The target is a GYD domain-containing protein from a Chloroflexota bacterium, and the sequence used here may be a single domain of it.

Target sequence: MARYLAQVSYTSEAMARLVNNPQDRGTSFRELIERLGGHVETFDFCFGEYHIATILEFPNDETMEAISMAVYASGAFKDMKITVLITMEGALRAMRRAQASGYEPPGT

Starting design, a 64-residue minibinder: MDAEEAREALRRVRRPLEAMLRVMETPEEKAAAVALFLLSYGGFDPDDPEVQAAVEEFLEEVER

This is the structural model for those sequences.
């Protein structure tokens, strides 16, 4: 299972709809993600550039990307950012592999 | 929000939804993915029988 940080910003129109009809959409979201073979680690509303931040797990990147494209095409969101999360252990393996290949970092 | 609005939303984005559905393995996963879109688009309740019917109708059209 791969882990993702998904961050979305609602349009003004979509935000107005949320305020006018407050519902716990997080419960429905979790249930649907589970049916898709995923898992929701966190689902939080936030203030700033983004309005929702959620950490998800899915079986593969292809599933996450397909869902993201369809959801973004909905028009409810002003912006959507998906970041693949790598464990520190995974990052160390990648760094060691780069070191072994003779990679030289750019001059700093 | 009524079922006709859900059906119209699905028609508007049919091609991206079809692409998404190709990576799903089971009918249950496909139904969940379409319901997730509707929840995100307009807050359609996945437990509403009319929303469920719109999802099923869409999937039948795509699979014809």
């Amino acid at each position: 299972m791969a882990r993702y940080l998904a961050q979305v910003s609602y349009t003004s129109e979509a935000m107005a709809r949320l305020v006018n009809n407050p519902q716990d959409r997080g419960t429905s979201f979790r249930e649907l993600i589970e049916r898709l073979g995923g898992h929701v680690e966190t689902f939080d509303f936030c203030f700033g550039e983004y309005h929702i931040a959620t950490i998800l797990e899915f079986p593969n990147d292809e599933t996450m990307e397909a869902i993201s494209m369809a959801v973004y095409a909905s028009g409810a969101f002003k912006d959507m950012k998906i970041t693949v999360l790598i464990t520190m252990e995974g990052a160390l393996r990648a760094m060691r592999r780069a070191q072994a290949s003779g990679y030289e970092p750019p001059g700093t | 929000m009524d079922a006709e609005e859900a059906r119209e939303a699905l028609r508007r984005v049919r091609r991206p939804l079809e692409a998404m559905l190709r990576v799903m393995e089971t009918p249950e996963e496909k139904a969940a993915a379409v319901a997730l879109f509707l929840l995100s688009y307009g807050g359609f309740d996945p437990d509403d029988p009319e929303v469920q019917a719109a999802v099923e109708e869409f999937l039948e059209e795509v699979e014809r």

All structures are modeled, and the effects on binding are estimates that no experiment has tested.

The binder lies against a mostly helical face of the target. From its first helix and the following loop, M20, V23 and M24 cover target L36, E62, A66, I67 and A70. On its second helix, A32, A35, L36 and L39 meet the target stretch from R25 to L36, while F37, S40 and Y41 reach target S74 and F77. In the next loop, binder P46 rests on target S28 and L32, and binder D47 lies near the like-charged target E31.

Each trial alters the parent sequence, meaning the best design so far, and is compared with it.

## Trial 1: L36N

Binder L36, in the second helix, lies against target F29 and L32. Replacing it with asparagine is predicted to be severely damaging. The model finds no reliable placement for the variant, and the parent stays. A small polar amide probably cannot fill a hydrophobic site where it has little to hydrogen-bond with.

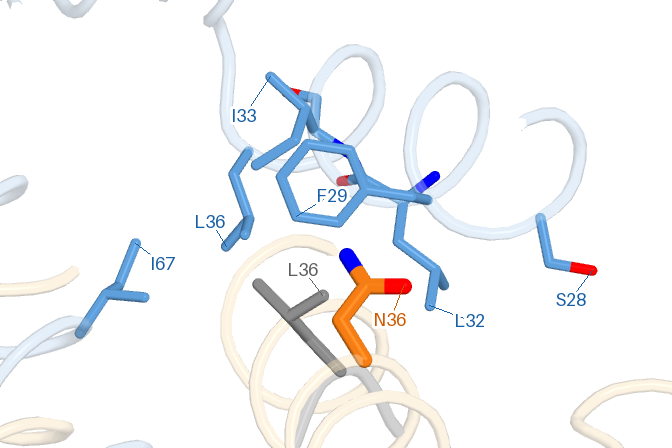
L36N is laid onto the parent's pose near target F29, L32 and I33, with the old side chain gray, the new one orange and target residues blue. Only one of the repeated predictions is pictured each time, with dashes for its possible hydrogen bonds; the text follows the consensus of the predictions, so the two can differ.

## Trial 2: E28D/D45N

Neither binder E28, early in the second helix, nor D45, in the loop beyond it, has a steady contact with the target. The double variant is expected to be a stronger binder and becomes the parent sequence. D28 forms a salt bridge with target R35, and N45 settles against target Q23. The shorter acid may hold its charge in a better position, and the amide may sit more easily beside glutamine. Either could account for the gain.

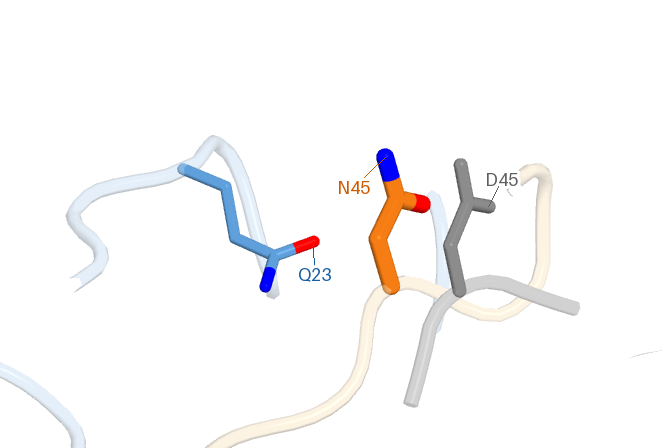
D45N is shown with target Q23.

## Trial 3: L36M

Methionine takes the place of binder L36 against target F29 and L32. The predicted effect is strongly negative, so leucine stays. M36 keeps both neighbors and also reaches target I33, while binder Y41 loses its side-on contact with target R17. Hydrophobicity alone seems insufficient here: the longer, more flexible chain may fit less snugly and shift the helix.

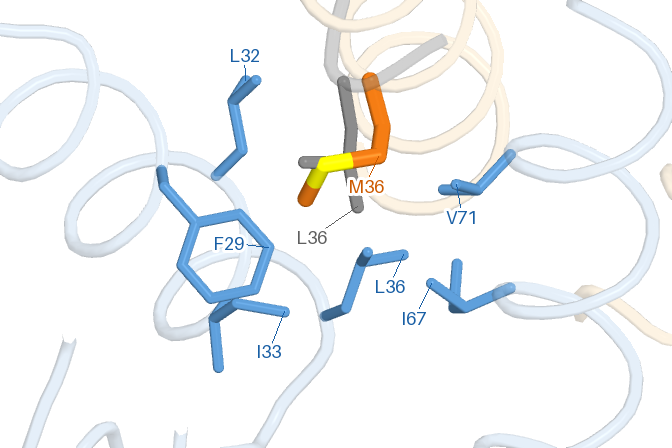
L36M is shown among target F29, L32, I33, I67 and V71.

## Trial 4: F44A/D47F

Both replacements fall in the loop after the second helix, where binder F44 grazes target Q23 and R25 and binder D47 sits near target E31. Together they are expected to hurt, and neither is kept. F47 removes the charge repulsion and lies across target S28, E31 and L32, while A44 only brushes Q23. Elsewhere, binder E29 meets target L36, and binder Y41 moves from target R17 to S74. Losing the F44 ring may leave the loop less supported, though the pairing prevents assigning blame.

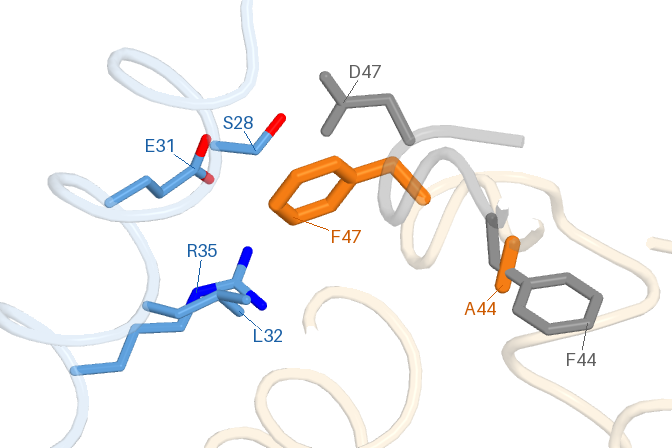
D47F and F44A are shown with target S28, E31, L32 and R35.

## Trial 5: Y41I/G43N

Binder Y41 ends the second helix, leaning on target R17 and hydrogen-bonding to it through the backbone. The backbone of binder G43 bonds to target N21. The pair is predicted to be tolerated without a clear gain, and the parent is unchanged.

I41 keeps the backbone bond and turns toward target S74 and A76. N43 touches target L18 and makes hydrogen bonds with N21, Q23 and R25. Binder F37 gains target A70 and V71, but binder S40 loses target F77. The new polar bonds may do little more than replace bonds to water.

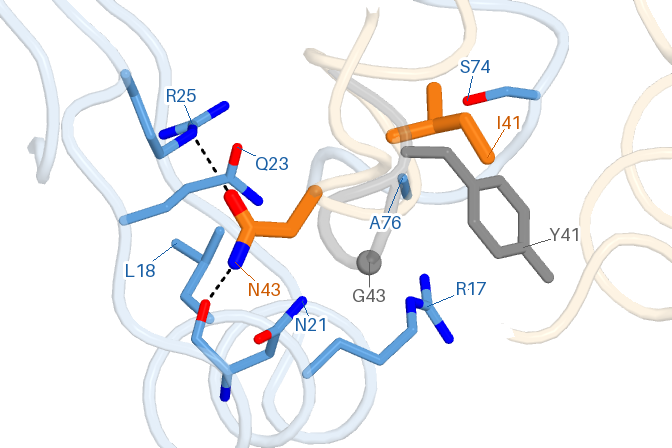
G43N and Y41I are shown with target R17, N21, Q23, R25, S74 and A76.

## Trial 6: L39H

Binder L39, in the second helix, nestles among target R25, S28, F29 and L32. With histidine there, the design is expected to be a weaker binder and is set aside. H39 keeps those neighbors and hydrogen-bonds to the R25 backbone, and the binder G43 backbone gains a bond to target Q23. However, binder A35 parts from target L32, and binder Y41 trades target R17 for S74. A flat, polar ring probably fits this site less well than leucine.

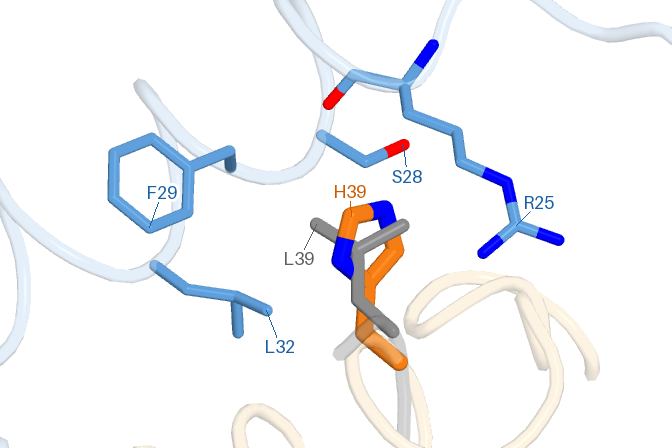
L39H is shown with target R25, S28, F29 and L32.

## Trial 7: A33Y/L39E

Binder A33, also in the second helix, only skims target L36, while binder L39 occupies the site beside target F29 and L32. This combination is predicted to be highly damaging and is dropped. No dependable complex emerges. Burying a carboxylate beside hydrophobic residues is a plausible cause, even with target R25 nearby, and tyrosine may also be too large for position 33.

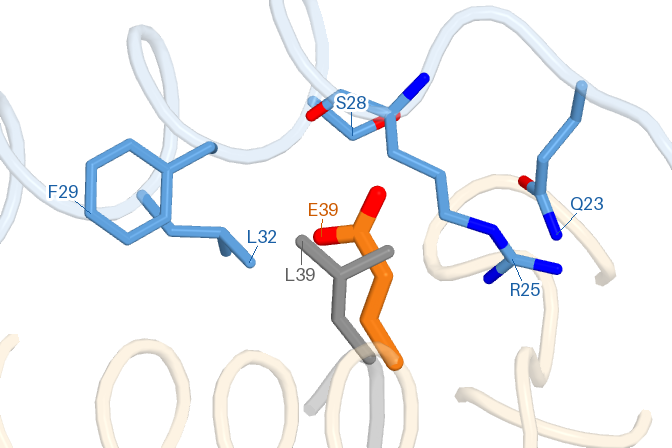
L39E is laid onto the parent's pose near target R25, S28, F29 and L32.

## Trial 8: A33M/L39I

The same binder positions, A33 near target L36 and L39 against target F29 and L32, now receive hydrophobic side chains. Again the predicted effect is strongly negative, and the parent stands. The binder's placement is too uncertain to read contacts from. Isoleucine branches closer to the backbone than leucine and may fit poorly, or methionine may crowd a spot sized for alanine.

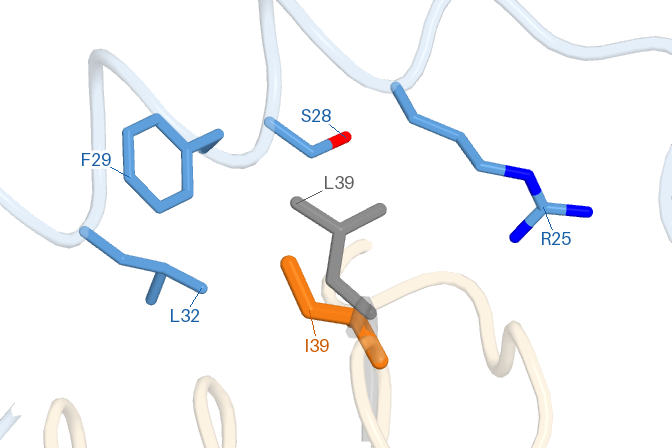
L39I is shown with target R25, S28, F29 and L32.

## Trial 9: A31V

Binder A31, on the second helix, makes only glancing contact with target R35. Valine is predicted to be tolerated, with essentially no change, and is not adopted. V31 touches R35 just as lightly, suggesting that a little more hydrophobic bulk offers this arginine nothing useful.

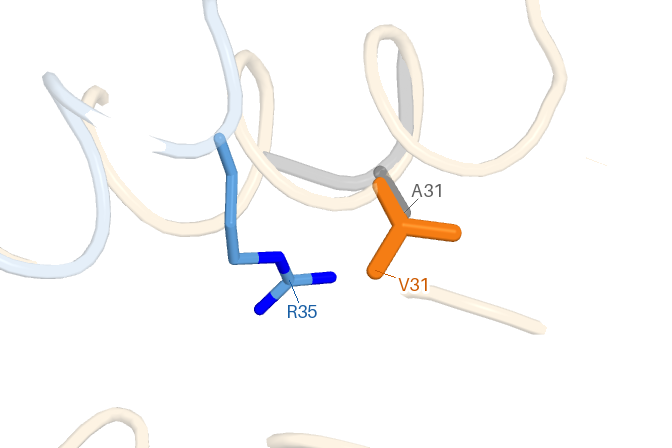
A31V is shown beside target R35.

## Trial 10: D28E/P46E

Binder D28 holds a salt bridge with target R35, and binder P46 rests on target S28 and L32. Changing both to glutamate is expected to hurt badly, so both stay as they were.

Binder E28 has no steady partner. E46 pairs with R35 instead, but also comes close to the negative target E31. Binder S40 and Y41 lose contact with target V71 and R17, respectively, and binder D47 moves away from target E31. The substitute salt bridge apparently cannot make up for losing the original one along with proline's fit and rigidity.

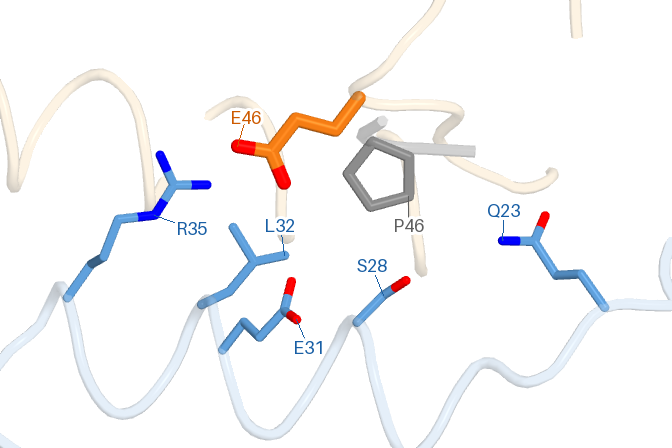
P46E is shown with target S28, E31, L32 and R35.

## Trial 11: A31L/D47V

Hydrophobic residues replace binder A31, at the fringe of target R35, and binder D47, near target E31. The variant is expected to be a much weaker binder and is discarded. It has no well-defined docked position, so contacts offer no explanation. Both trials that remove D47 fare worse, which hints that it helps the binder's own loop, but each includes another replacement.

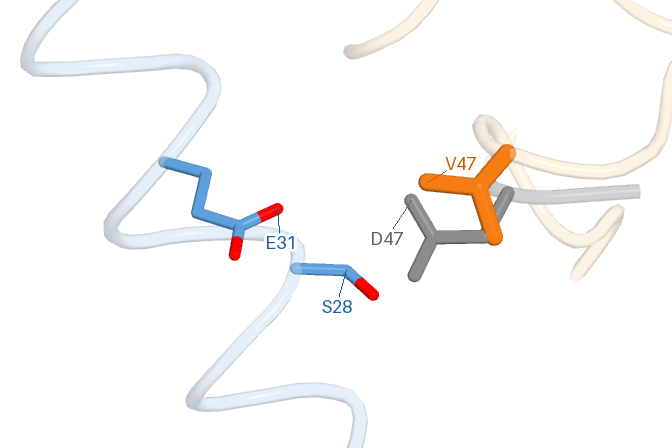
D47V is shown with target S28 and E31.

## Trial 12: A31E/G43K

Binder A31 lightly touches target R35, and the backbone of binder G43 hydrogen-bonds to target N21. These replacements are predicted to be advantageous, and both enter the parent sequence. The binder's new E31 forms a salt bridge with R35, while K43 lies against N21. Binder E29 gains contact with target L36, and binder S40 loses target V71. Charge pairing is an appealing explanation, since valine at position 31 makes no predicted difference, but the lysine may contribute too.

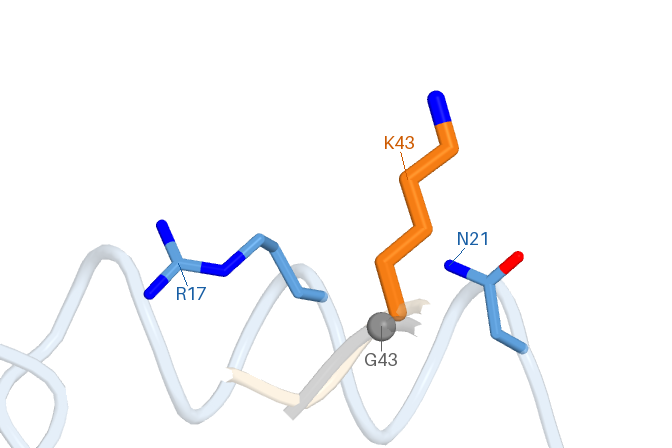
G43K is shown with target R17 and N21.

## Trial 13: P16K/E29D

Binder P16, in the first helix, brushes target A73, and binder E29, in the second, lies against target L36. The predicted effect of this pair is sharply negative, and the parent is retained. The model cannot settle on a bound arrangement. Removing proline may reshape the first helix, or aspartate may be too short to cover the target leucine.

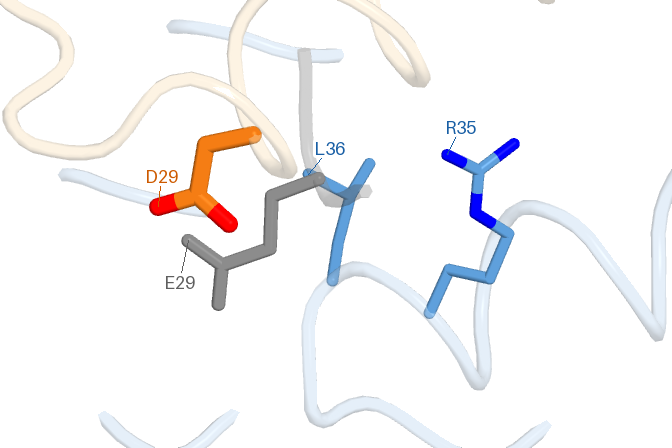
E29D is shown with target R35 and L36.

## Trial 14: P46F

Binder P46, against target S28 and L32, is now replaced on its own. Phenylalanine is predicted to be very damaging, so proline stays. Despite its size, F46 makes no steady target contact, and binder L39 loses a backbone hydrogen bond to target R25. Together with the glutamate variant, this suggests that proline's compact ring both fits the surface and sets the loop's shape.

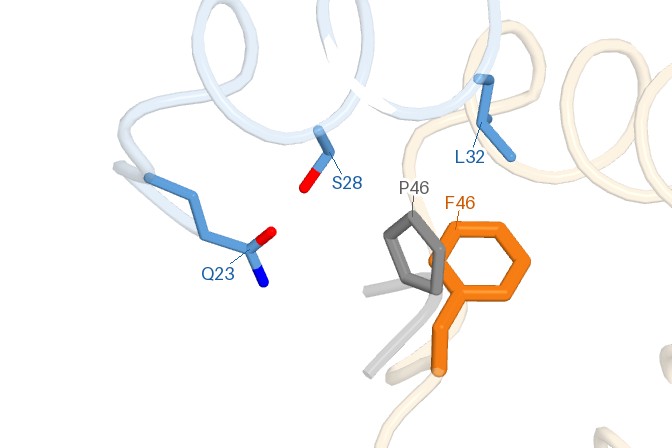
P46F is shown with target Q23, S28 and L32.

## Trial 15: L39T/N45D

Binder L39 sits among target R25, S28, F29 and L32, with a backbone bond to R25, and binder N45 touches target Q23. The pair is expected to hurt greatly and is not carried forward. No trustworthy pose results. The starting design docks with D45, so suspicion falls more on threonine, which is smaller and more polar than leucine, although this trial does not isolate it.

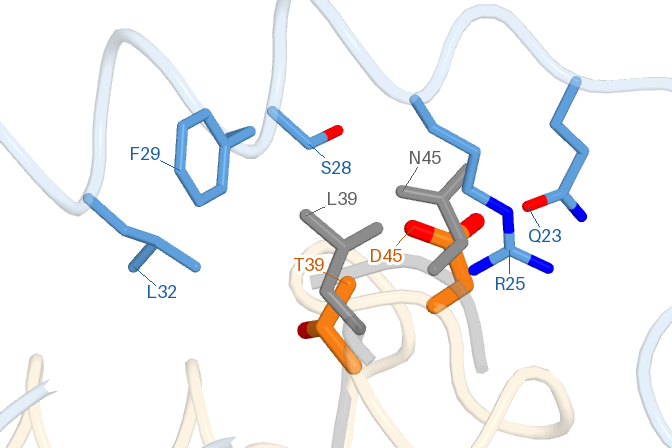
L39T and N45D are shown with target Q23, R25, S28, F29 and L32.

## Trial 16: V13S

Binder V13, in the first helix, has only a faint contact with target A73. Serine is expected to help, and this variant becomes the parent sequence. S13 lightly touches target A73 and S74, too small a change in contacts to explain the gain. A small polar side chain may simply sit more comfortably at this edge.

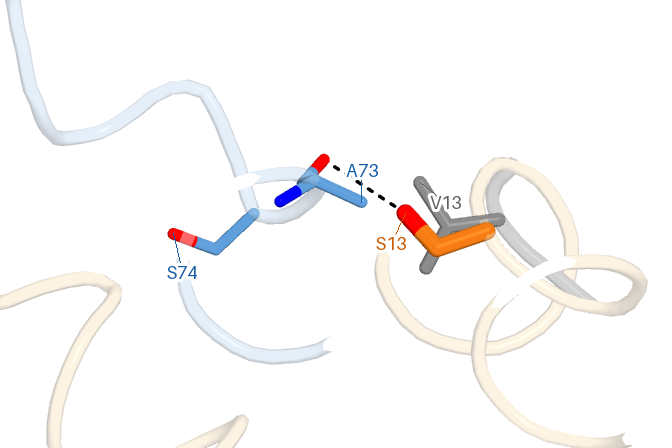
V13S is shown with target A73 and S74.

## Trial 17: A19E/S40A

Binder A19, in the first helix, has no steady target contact, while binder S40, in the second, meets target F77. The predicted effect is about neutral, leaving the parent in place. E19 also finds no partner, and A40 touches target V71 as well as F77. The serine hydroxyl appears dispensable, at least in this pairing.

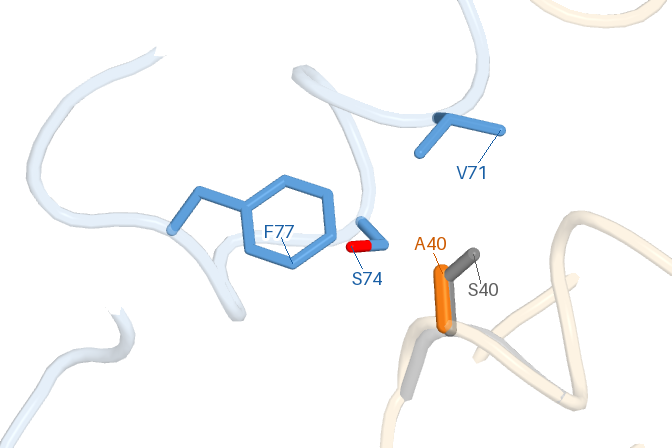
S40A is shown with target V71, S74 and F77.

## Trial 18: S13G/L36I

Binder S13 skims target A73 and S74, and binder L36 contacts target F29, L32 and V71. The variant is expected to be a weaker binder and is not kept. G13 has no steady target contact, and I36 holds L32 and gains I33 but loses F29 and V71. Isoleucine's different branching may spoil the fit, and glycine may also loosen the first helix.

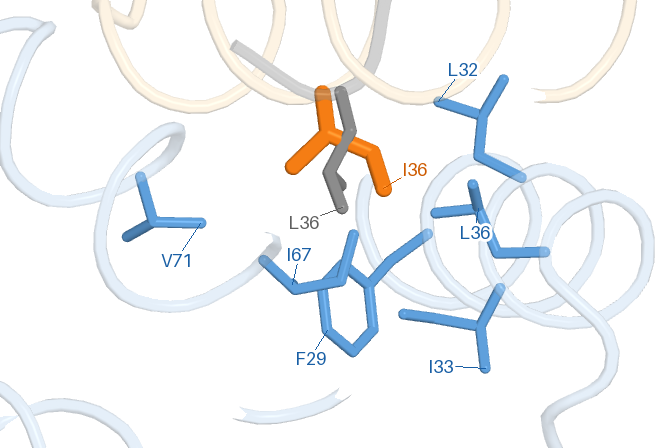
L36I is shown among target F29, L32, I33, I67 and V71.

## The resulting design

The best design is the one from trial 16, carrying V13S/E28D/A31E/G43K/D45N. It is predicted to be a much stronger binder than the start, with a confidently modeled interface.

Final sequence: MDAEEAREALRRSRRPLEAMLRVMETPDEKEAAVALFLLSYGKFNPDDPEVQAAVEEFLEEVER

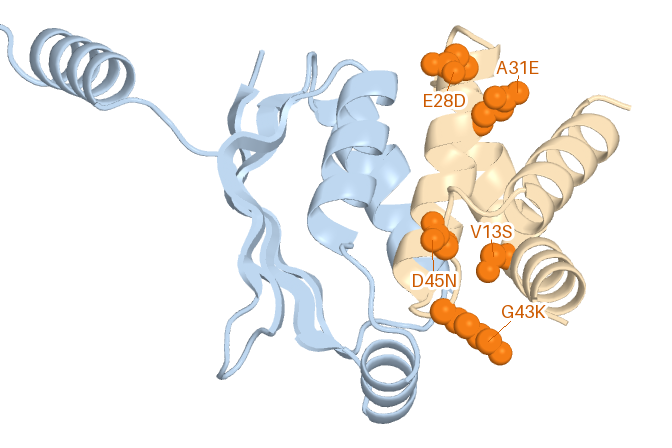
The whole final complex is shown with the target pale blue, the binder pale orange and the side chains that differ from the start as orange spheres.

## What this target wants

The predictions favor a closely fitted hydrophobic center, with leucines at binder positions 36 and 39 against target F29 and its neighbors. Every variant that changes either leucine fares worse, even with another hydrophobic residue, though several carry a second replacement. Binder P46 is favored against target S28 and L32. Binder M20, V23 and M24 extend the interface toward target A66 and I67, but are never varied.

At the rim, the predictions favor aspartate at binder position 28 and glutamate at 31, both paired with target R35. These arrive alongside N45 and K43, respectively, so the credit is shared. Serine is preferred to valine at binder position 13, and small residues suit position 40 beside target F77.

The changes to avoid, by these predictions, are polar or reshaped side chains at binder positions 36 and 39 and replacement of P46. Enlarging binder A33 and removing P16, E29, F44 or D47 also call for caution, on evidence from paired replacements only. Extra contacts or relief of a charge repulsion bring no predicted benefit in several variants, so keeping the central fit intact comes first.